Binder design against a right-handed beta helix protein

The target, a right-handed beta helix domain-containing protein from Methylosinus (possibly a single domain of it): MVVNSGLDSRHSAVHLDGGNCAYVQGAIHRCVGNGVMLDSTYGKLTNCLVQVNARDCMRGVALIGNPVSQPSNICVSKSTFVDNEIGVMISNAHGAFVVDSHIEGSRECGVLFQGKVGGYDSFVANCSFARNVVDVNQLHQSRNNFLIDNELESA

The starting binder, a 94-residue miniprotein with four helices: SKPPSISEYIVKLFEAFNNGEITREEFEEKFEKLLKRVLREQYSEEDVEEIEKLRAELKVAEAEYLKTGDPEIEKEIIRLRDKLFEVYRRPKPN

Computed backbone of the complex, before any changes:
Amino acid sequence: MVVNSGLDSRHSAVHLDGGNCAYVQGAIHRCVGNGVMLDSTYGKLTNCLVQVNARDCMRGVALIGNPVSQPSNICVSKSTFVDNEIGVMISNAHGAFVVDSHIEGSRECGVLFQGKVGGYDSFVANCSFARNVVDVNQLHQSRNNFLIDNELESA
Amino acid sequence: SKPPSISEYIVKLFEAFNNGEITREEFEEKFEKLLKRVLREQYSEEDVEEIEKLRAELKVAEAEYLKTGDPEIEKEIIRLRDKLFEVYRRPKPN
């Protein structure tokens, strides 16, 4: 579907900027910035499905919102994230689902919840983690997130 | 035997929506039912109802803010989310 190698840390291979019912599928290698950026800064982005294999990116998949407009109902499933800095970043987003995926070799963390309002109402479920510096990191503003049936190696 | 795991249900729900097997309205209804089921395990019934009310009010306010950019609606979003997070701080004992 989408394959890109990126040029610098500000670039994303795939950038969804608002919308509904998007589907992203493909292989993404060596993006200096984001593999897939799901961005609600300028318009609500909701009800998307992401099924990618991301390797050697700064962030494999990044959900990006702000305190008043957040990506929601975003599913990352059946995906692999290998040797990224961050596998999946959830920044000011809610109803994010990272499920049935493998996250390995992350140099900062596998799944990161961050941002001014954090991530909330989200799930990390039935994922396998290996050789990540941190498997899942939830900053203290994050609320009501569920880590269910995961295979954690680093813990 | 147990019902499908929550991850199995989530994946099937999103795939059904992506494949056109269910409508957006059906998808959103089933998603909200799933969340309510999960919340009932962690919060009192009264708090689950308050969570649902606050989430619904937030959805409306966020849509209106997107249309208007009204700073009073921005304040309302912040107020509603603060109330929601207050409820999230009081799960059932257990």

The site spans a face of target strands and the loops beside it. Binder helices 1 and 2 lie across the strands, with Ile10, Phe14 and Phe31 against the target's Phe97. Helices 3 and 4 meet the loops carrying the target's Lys44, Val68, Asp121 and Arg143.

All structures and binding outcomes here are computed, and none has been measured. Each step makes one or more replacements in the binder and is compared with the working design, the best up to that point.

Step 1. How does binding shift, if at all, with S5T/S7G/N18F/Y88F? Prediction: it hardly shifts. Thr5 and the backbone of Gly7 hydrogen-bond to the target's Asn126, while Ser7's bond to target Asp100 and its packing disappear. In helix 1, Phe18 extends Asn18's contact with target Tyr23 and Leu49 to Cys21, Ala22, Asn47 and Cys48. In helix 4, Phe88 gives up Tyr88's hydrogen bond to target Asp121. Binder Phe14 and Phe27 also lose some packing. Gains and losses may cancel, and the starting binder remains the working design.

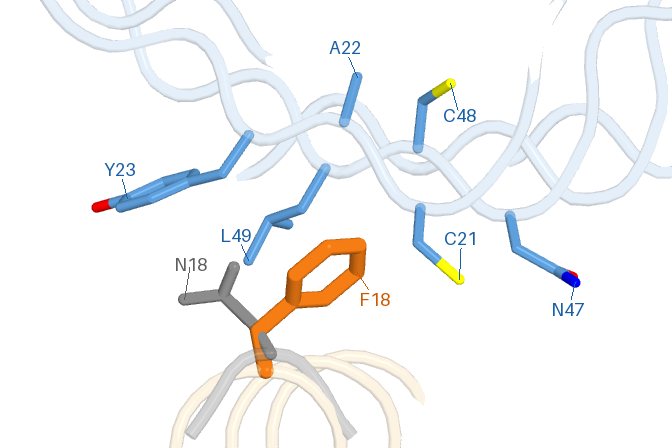
N18F near target Cys21, Tyr23, Asn47 and Leu49, with the old side chain in gray, the new one in orange and target residues in blue. Each close-up shows one of several predicted models, with close polar atoms joined by dashes; the text counts only contacts that most of the models share.

Step 2. Is Y88F alone worth synthesizing for tighter binding? Prediction: no, it probably binds worse. Either ring packs against the target's Arg143 and Asn144, but phenylalanine lacks the hydroxyl that bonds to Asp121, and it rests on target Tyr120 instead. In this setting the added packing apparently does not repay the lost bond. Tyr88 stays.

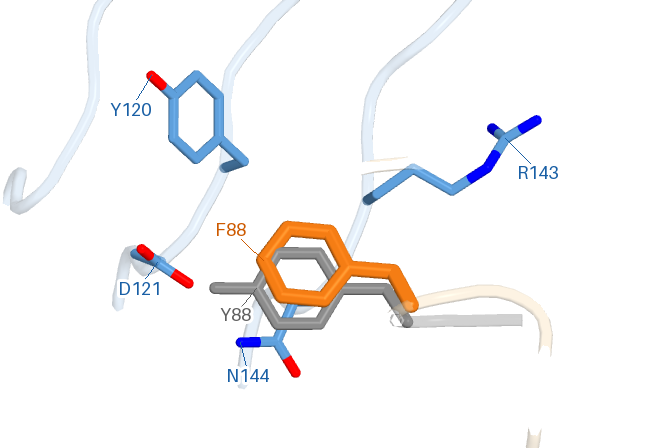
Y88F with target Tyr120, Asp121, Arg143 and Asn144.

Step 3. Is E28Y expected to enhance or reduce affinity? Prediction: to reduce it. Glu28, in helix 2, hydrogen-bonds to the target's Asn47. Tyrosine keeps such a bond and adds packing on Asn47 and Asn73, so the local contacts do not explain the decline. Farther off, binder Arg81 stops packing on target Pro67, which may reflect a small change in fit. Glu28 is retained.

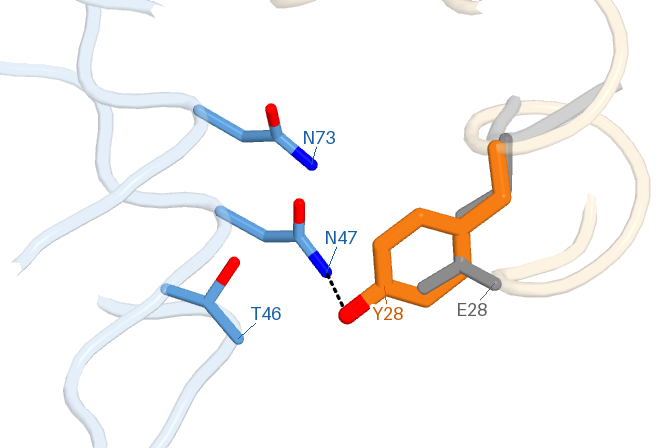
E28Y beside target Thr46, Asn47 and Asn73.

Step 4. Does R24W make the binder stickier? Prediction: no, less sticky. Arg24, in helix 2, only grazes the target's Asn20 and Asn47, whereas tryptophan lies against Asn47 and Asn73. Binder Phe31 gains contact with target Phe123, but Phe14 loses Asn73 and Ile74, and Phe17 loses Asn47. The bulky indole seems to compete with the binder's own aromatic residues for the same surface. The working design is unchanged.

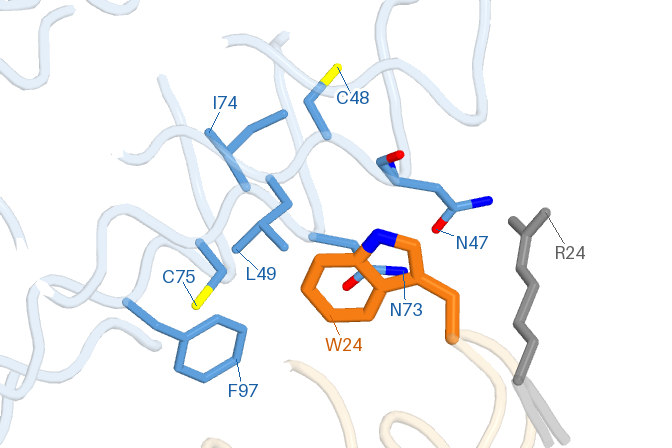
R24W, with the old binder laid onto the new pose, near target Asn47, Asn73, Ile74 and Phe97.

Step 5. Would ordering L66D give us a better binder? Prediction: yes, a better one. Leu66, in helix 3, scarcely reaches the target's Lys44. Aspartate packs against that lysine and hydrogen-bonds to its backbone. A short carboxylate plausibly suits this loop because it can accept a bond from a backbone NH, which leucine cannot, and it sits near a positive charge. L66D enters the working design.

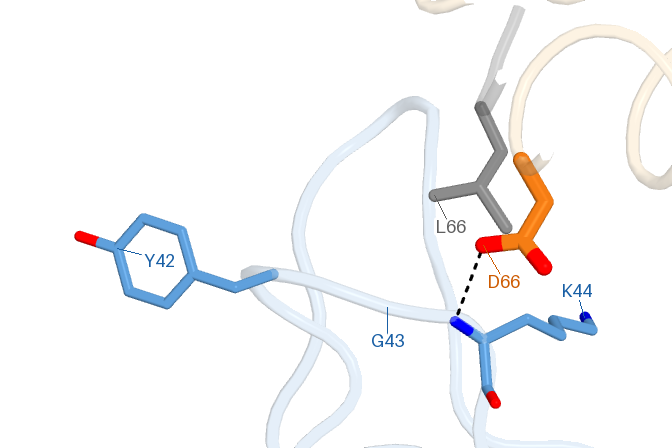
L66D at target Tyr42, Gly43 and Lys44.

Step 6. With Asp66 in place, which way does Y88F move binding? Prediction: sharply downward. Here Tyr88 hydrogen-bonds to both Asp121 and Asn144 of the target, and phenylalanine can do neither, though it again packs on Tyr120. Binder Arg81 picks up target Gln70, but the salt bridge from binder Glu62 to target Lys44 disappears. The hydroxyl's larger role and that distant loss could together explain the steeper fall. Tyr88 stays again.

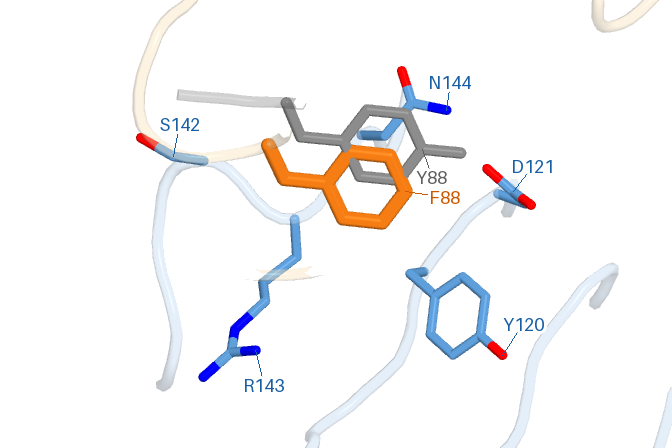
Y88F among target Tyr120, Asp121, Ser142, Arg143 and Asn144.

Step 7. If tighter binding is the goal, is V11T/A63D/R89D worth making? Prediction: yes, likely so. In helix 1, Val11 packed on the target's Val99; the similarly sized Thr11 hydrogen-bonds to Ser77 and Asp100 and packs on Lys78. In helix 3, Ala63 had no lasting contact, and Asp63 forms a salt bridge with target Lys44. In helix 4, Arg89 placed a positive charge beside target Arg143, and Asp89 turns that likely repulsion into a salt bridge. Each makes chemical sense, but their shares cannot be separated. All three are carried forward.

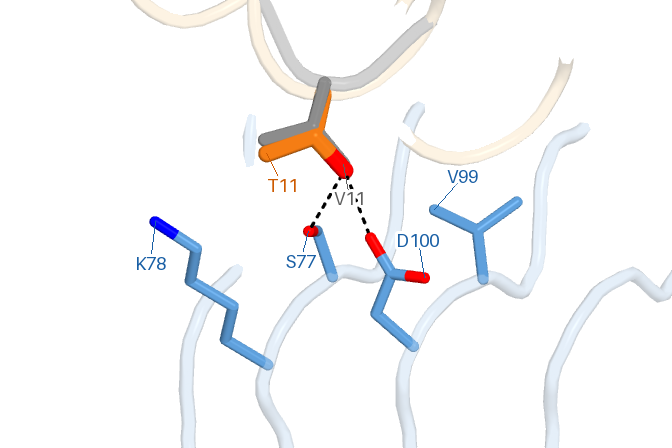
V11T with target Ser77, Lys78, Val99 and Asp100.

Step 8. Should D66Y/I77W/L84F/D89N raise or lower affinity? Prediction: lower it greatly. The variant has no reliable modelled placement on the target, so we can reason only from the old contacts. It removes the carboxylates that engage the target's Lys44 and Arg143. It also puts larger rings in helix 4, where Ile77 packed on target Val68 and Leu84 brushed Tyr120. Lost charge pairing, crowding or both could be responsible. None of these replacements is kept.

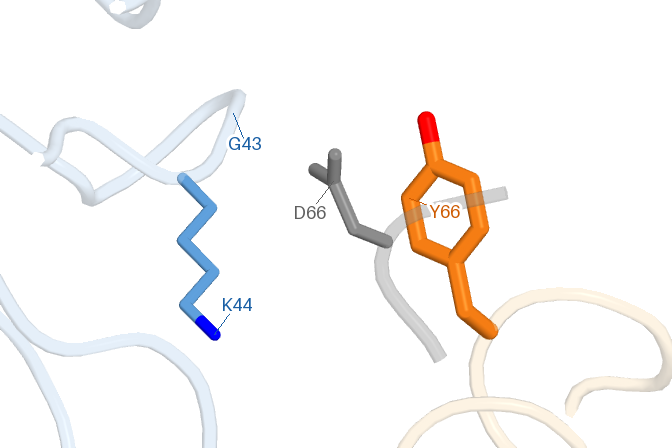
D66Y near target Gly43 and Lys44, with the variant laid onto the earlier design's pose.

Step 9. Is the binder any stickier with L39D? Prediction: yes, stickier. Leu39, in helix 2, makes only glancing contact with the target's Asn144, while aspartate hydrogen-bonds to it. Binder Tyr43 also gains packing on Asn144, although Glu62 loses a hydrogen bond to target His94. As in step 5, a marginal leucine gives way to a group that can pair with a polar loop, which may explain the gain. L39D joins the working design.

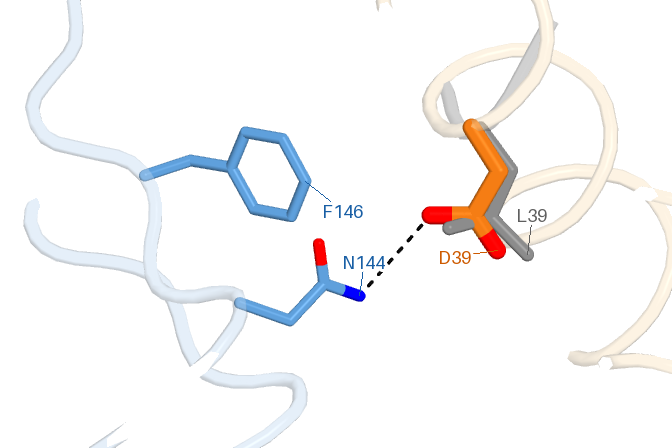
L39D beside target Asn144 and Phe146.

Step 10. Would R24I be an upgrade on what we have? Prediction: no, an equivalent binder. Like arginine, isoleucine just skims the target's Asn20 and Asn47. Binder Glu28 loses its hydrogen bond to Asn47 without evident cost. Together with step 4, this suggests that position 24 can do without its charge but has trouble housing a large ring. Arg24 remains.

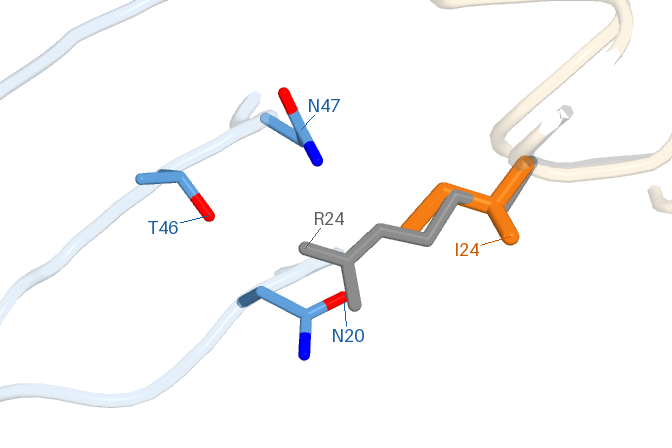
R24I near target Asn20, Thr46 and Asn47.

Step 11. What happens to binding with Y43N/E62N/I78M? Prediction: it shifts downward. In the loop after helix 2, Tyr43 both bonded to and packed on the target's Asn144, which the shorter Asn43 hardly reaches. In helix 3, Asn62 trades Glu62's salt bridge with target Lys44 for a hydrogen bond; Asp63 loses its bridge too, and Asp66 its backbone bond. Met78 packs on target Val68 as Ile78 did, and binder Leu34 gains Phe97. Loosening at Lys44 and Asn144 is a reasonable explanation, though no single replacement can be blamed. The working design stands.

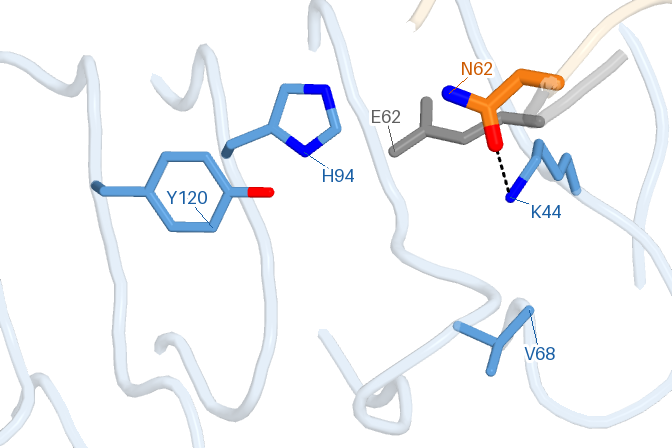
E62N with target Lys44, Val68, His94 and Tyr120.

Step 12. Does S7G merit synthesis as a route to tighter binding? Prediction: probably not, as binding looks unchanged. Ser7, in helix 1, packs on the target's Val99 and Ala125 and hydrogen-bonds to Asp100. Glycine leaves only faint contact, while binder Ile10 gains packing on Val99. That may compensate, or the serine may simply contribute little. Ser7 is kept.

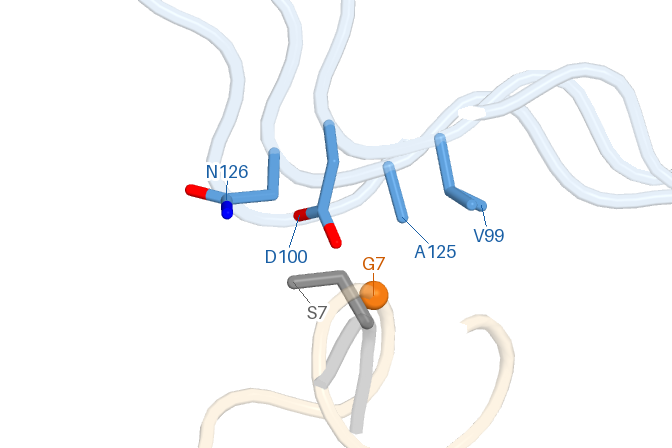
S7G near target Val99, Asp100, Ala125 and Asn126.

Step 13. Is E49D likely to be affinity-enhancing or affinity-reducing? Prediction: neither. At this helix 3 position, neither glutamate nor aspartate holds a contact with the target. Shortening a side chain away from the interface while preserving its charge gives little reason for a change. Glu49 stays.

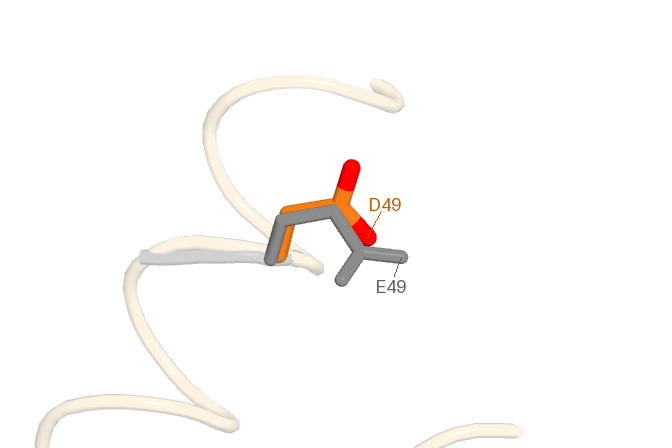
E49D, with no target residue close enough to be drawn.

Step 14. Does I10V/R24K/E32D/Y88F change how well the binder sticks? Prediction: yes, it is stickier. Val10 keeps Ile10's packing on the target's Phe97, Lys24 settles on target Asn20, and position 32 stays out of contact. Phe88 once more exchanges the Asp121 bond for packing on Tyr120. Elsewhere, binder Phe14 gains target Leu49, Leu34 gains Phe97 and Leu35 gains Asp121. Meanwhile Phe14 loses Phe97, Ile6 loses Ile148, and Asp39 loses its bond to Asn144.

Y88F alone was predicted to weaken binding in steps 2 and 6, so its cost is either outweighed here or absent in this new setting. The repacking may be what helps, but no individual replacement can take the credit. All four are carried forward.

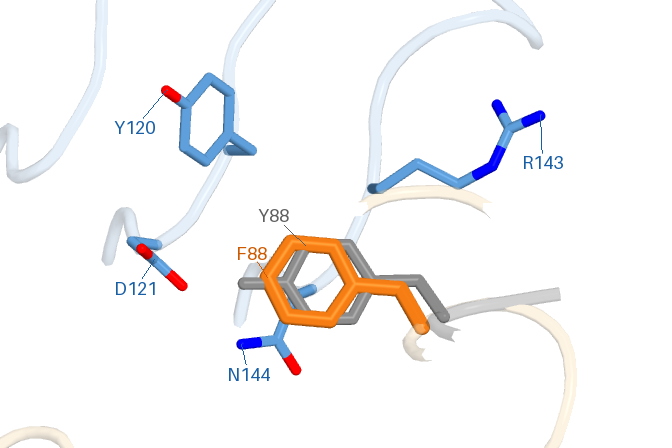
Y88F against target Tyr120, Asp121, Arg143 and Asn144.

Step 15. Would we get a better binder by ordering I6L/E28L/E62A? Prediction: no, a far worse one. No dependable bound arrangement emerges, so the new contacts are unknown. Previously, Ile6 packed on the target's Phe123, Glu28 hydrogen-bonded to Asn47, and Glu62 paired with Lys44 and bonded to His94. Leucine and alanine cannot supply those polar interactions. Step 11 also removed Glu62 and fared poorly, which makes it a suspect, but neither step isolates it. The variant is set aside.

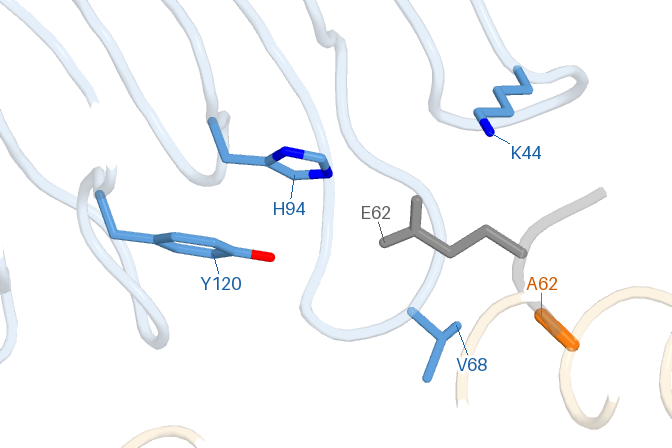
E62A near target Lys44, Val68, His94 and Tyr120, with the variant laid onto the earlier design's pose.

The best design overall comes from step 14 and differs from the start by I10V/V11T/R24K/E32D/L39D/A63D/L66D/Y88F/R89D. It is predicted to bind far better than the starting binder, and its interface is modelled with confidence.

Its sequence: SKPPSISEYVTKLFEAFNNGEITKEEFEEKFDKLLKRVDREQYSEEDVEEIEKLRAELKVAEDEYDKTGDPEIEKEIIRLRDKLFEVFDRPKPN

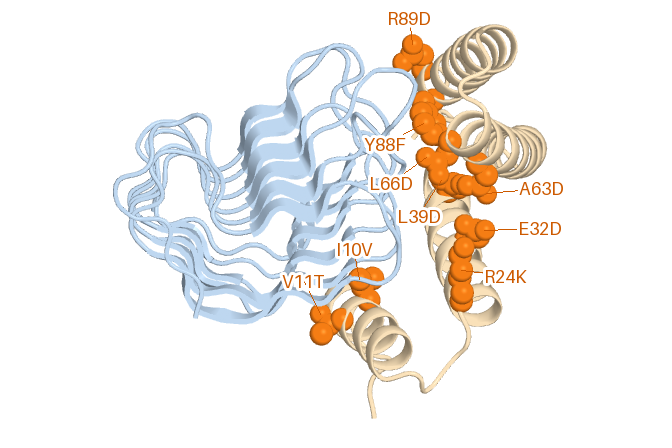
The whole final complex, with the target in pale blue, the binder in pale orange and the side chains that differ from the start as orange spheres.

What, then, does this target want? On its strand face, the predictions favor hydrophobic packing. Binder Val10, Phe31 and Leu34 cover target Phe97; Ile6, Leu35 and Val38 cover Phe123; and Phe14 lies over Cys48, Leu49, Ile74 and Cys75. In helix 4, Ile77 and Ile78 meet target Val68, while Arg81, Leu84, Phe85 and Phe88 surround Tyr120. Many of these binder positions were never varied, so their role is inferred from the structures.

Around that core, the predictions favor matched polar groups: acids at binder 62, 63 and 66 for target Lys44, an acid at 89 for Arg143, a small hydroxyl at 11 for Ser77 and Asp100, and Tyr43 for Asn144. The clearest single gains come from aspartate at 66 and 39, although the bond made by Asp39 does not persist in the final design. At 88, tyrosine is favored whenever it is the only difference, and phenylalanine succeeds only alongside other replacements.

The predictions argue against large rings at binder 24 and 28 near target Asn47 and, less directly, against removing the acids that face Lys44 and Arg143. Positions 7 and 49 tolerate the small replacements tried. Extra contact is not enough in itself, so judge each side chain also by what its neighbors lose.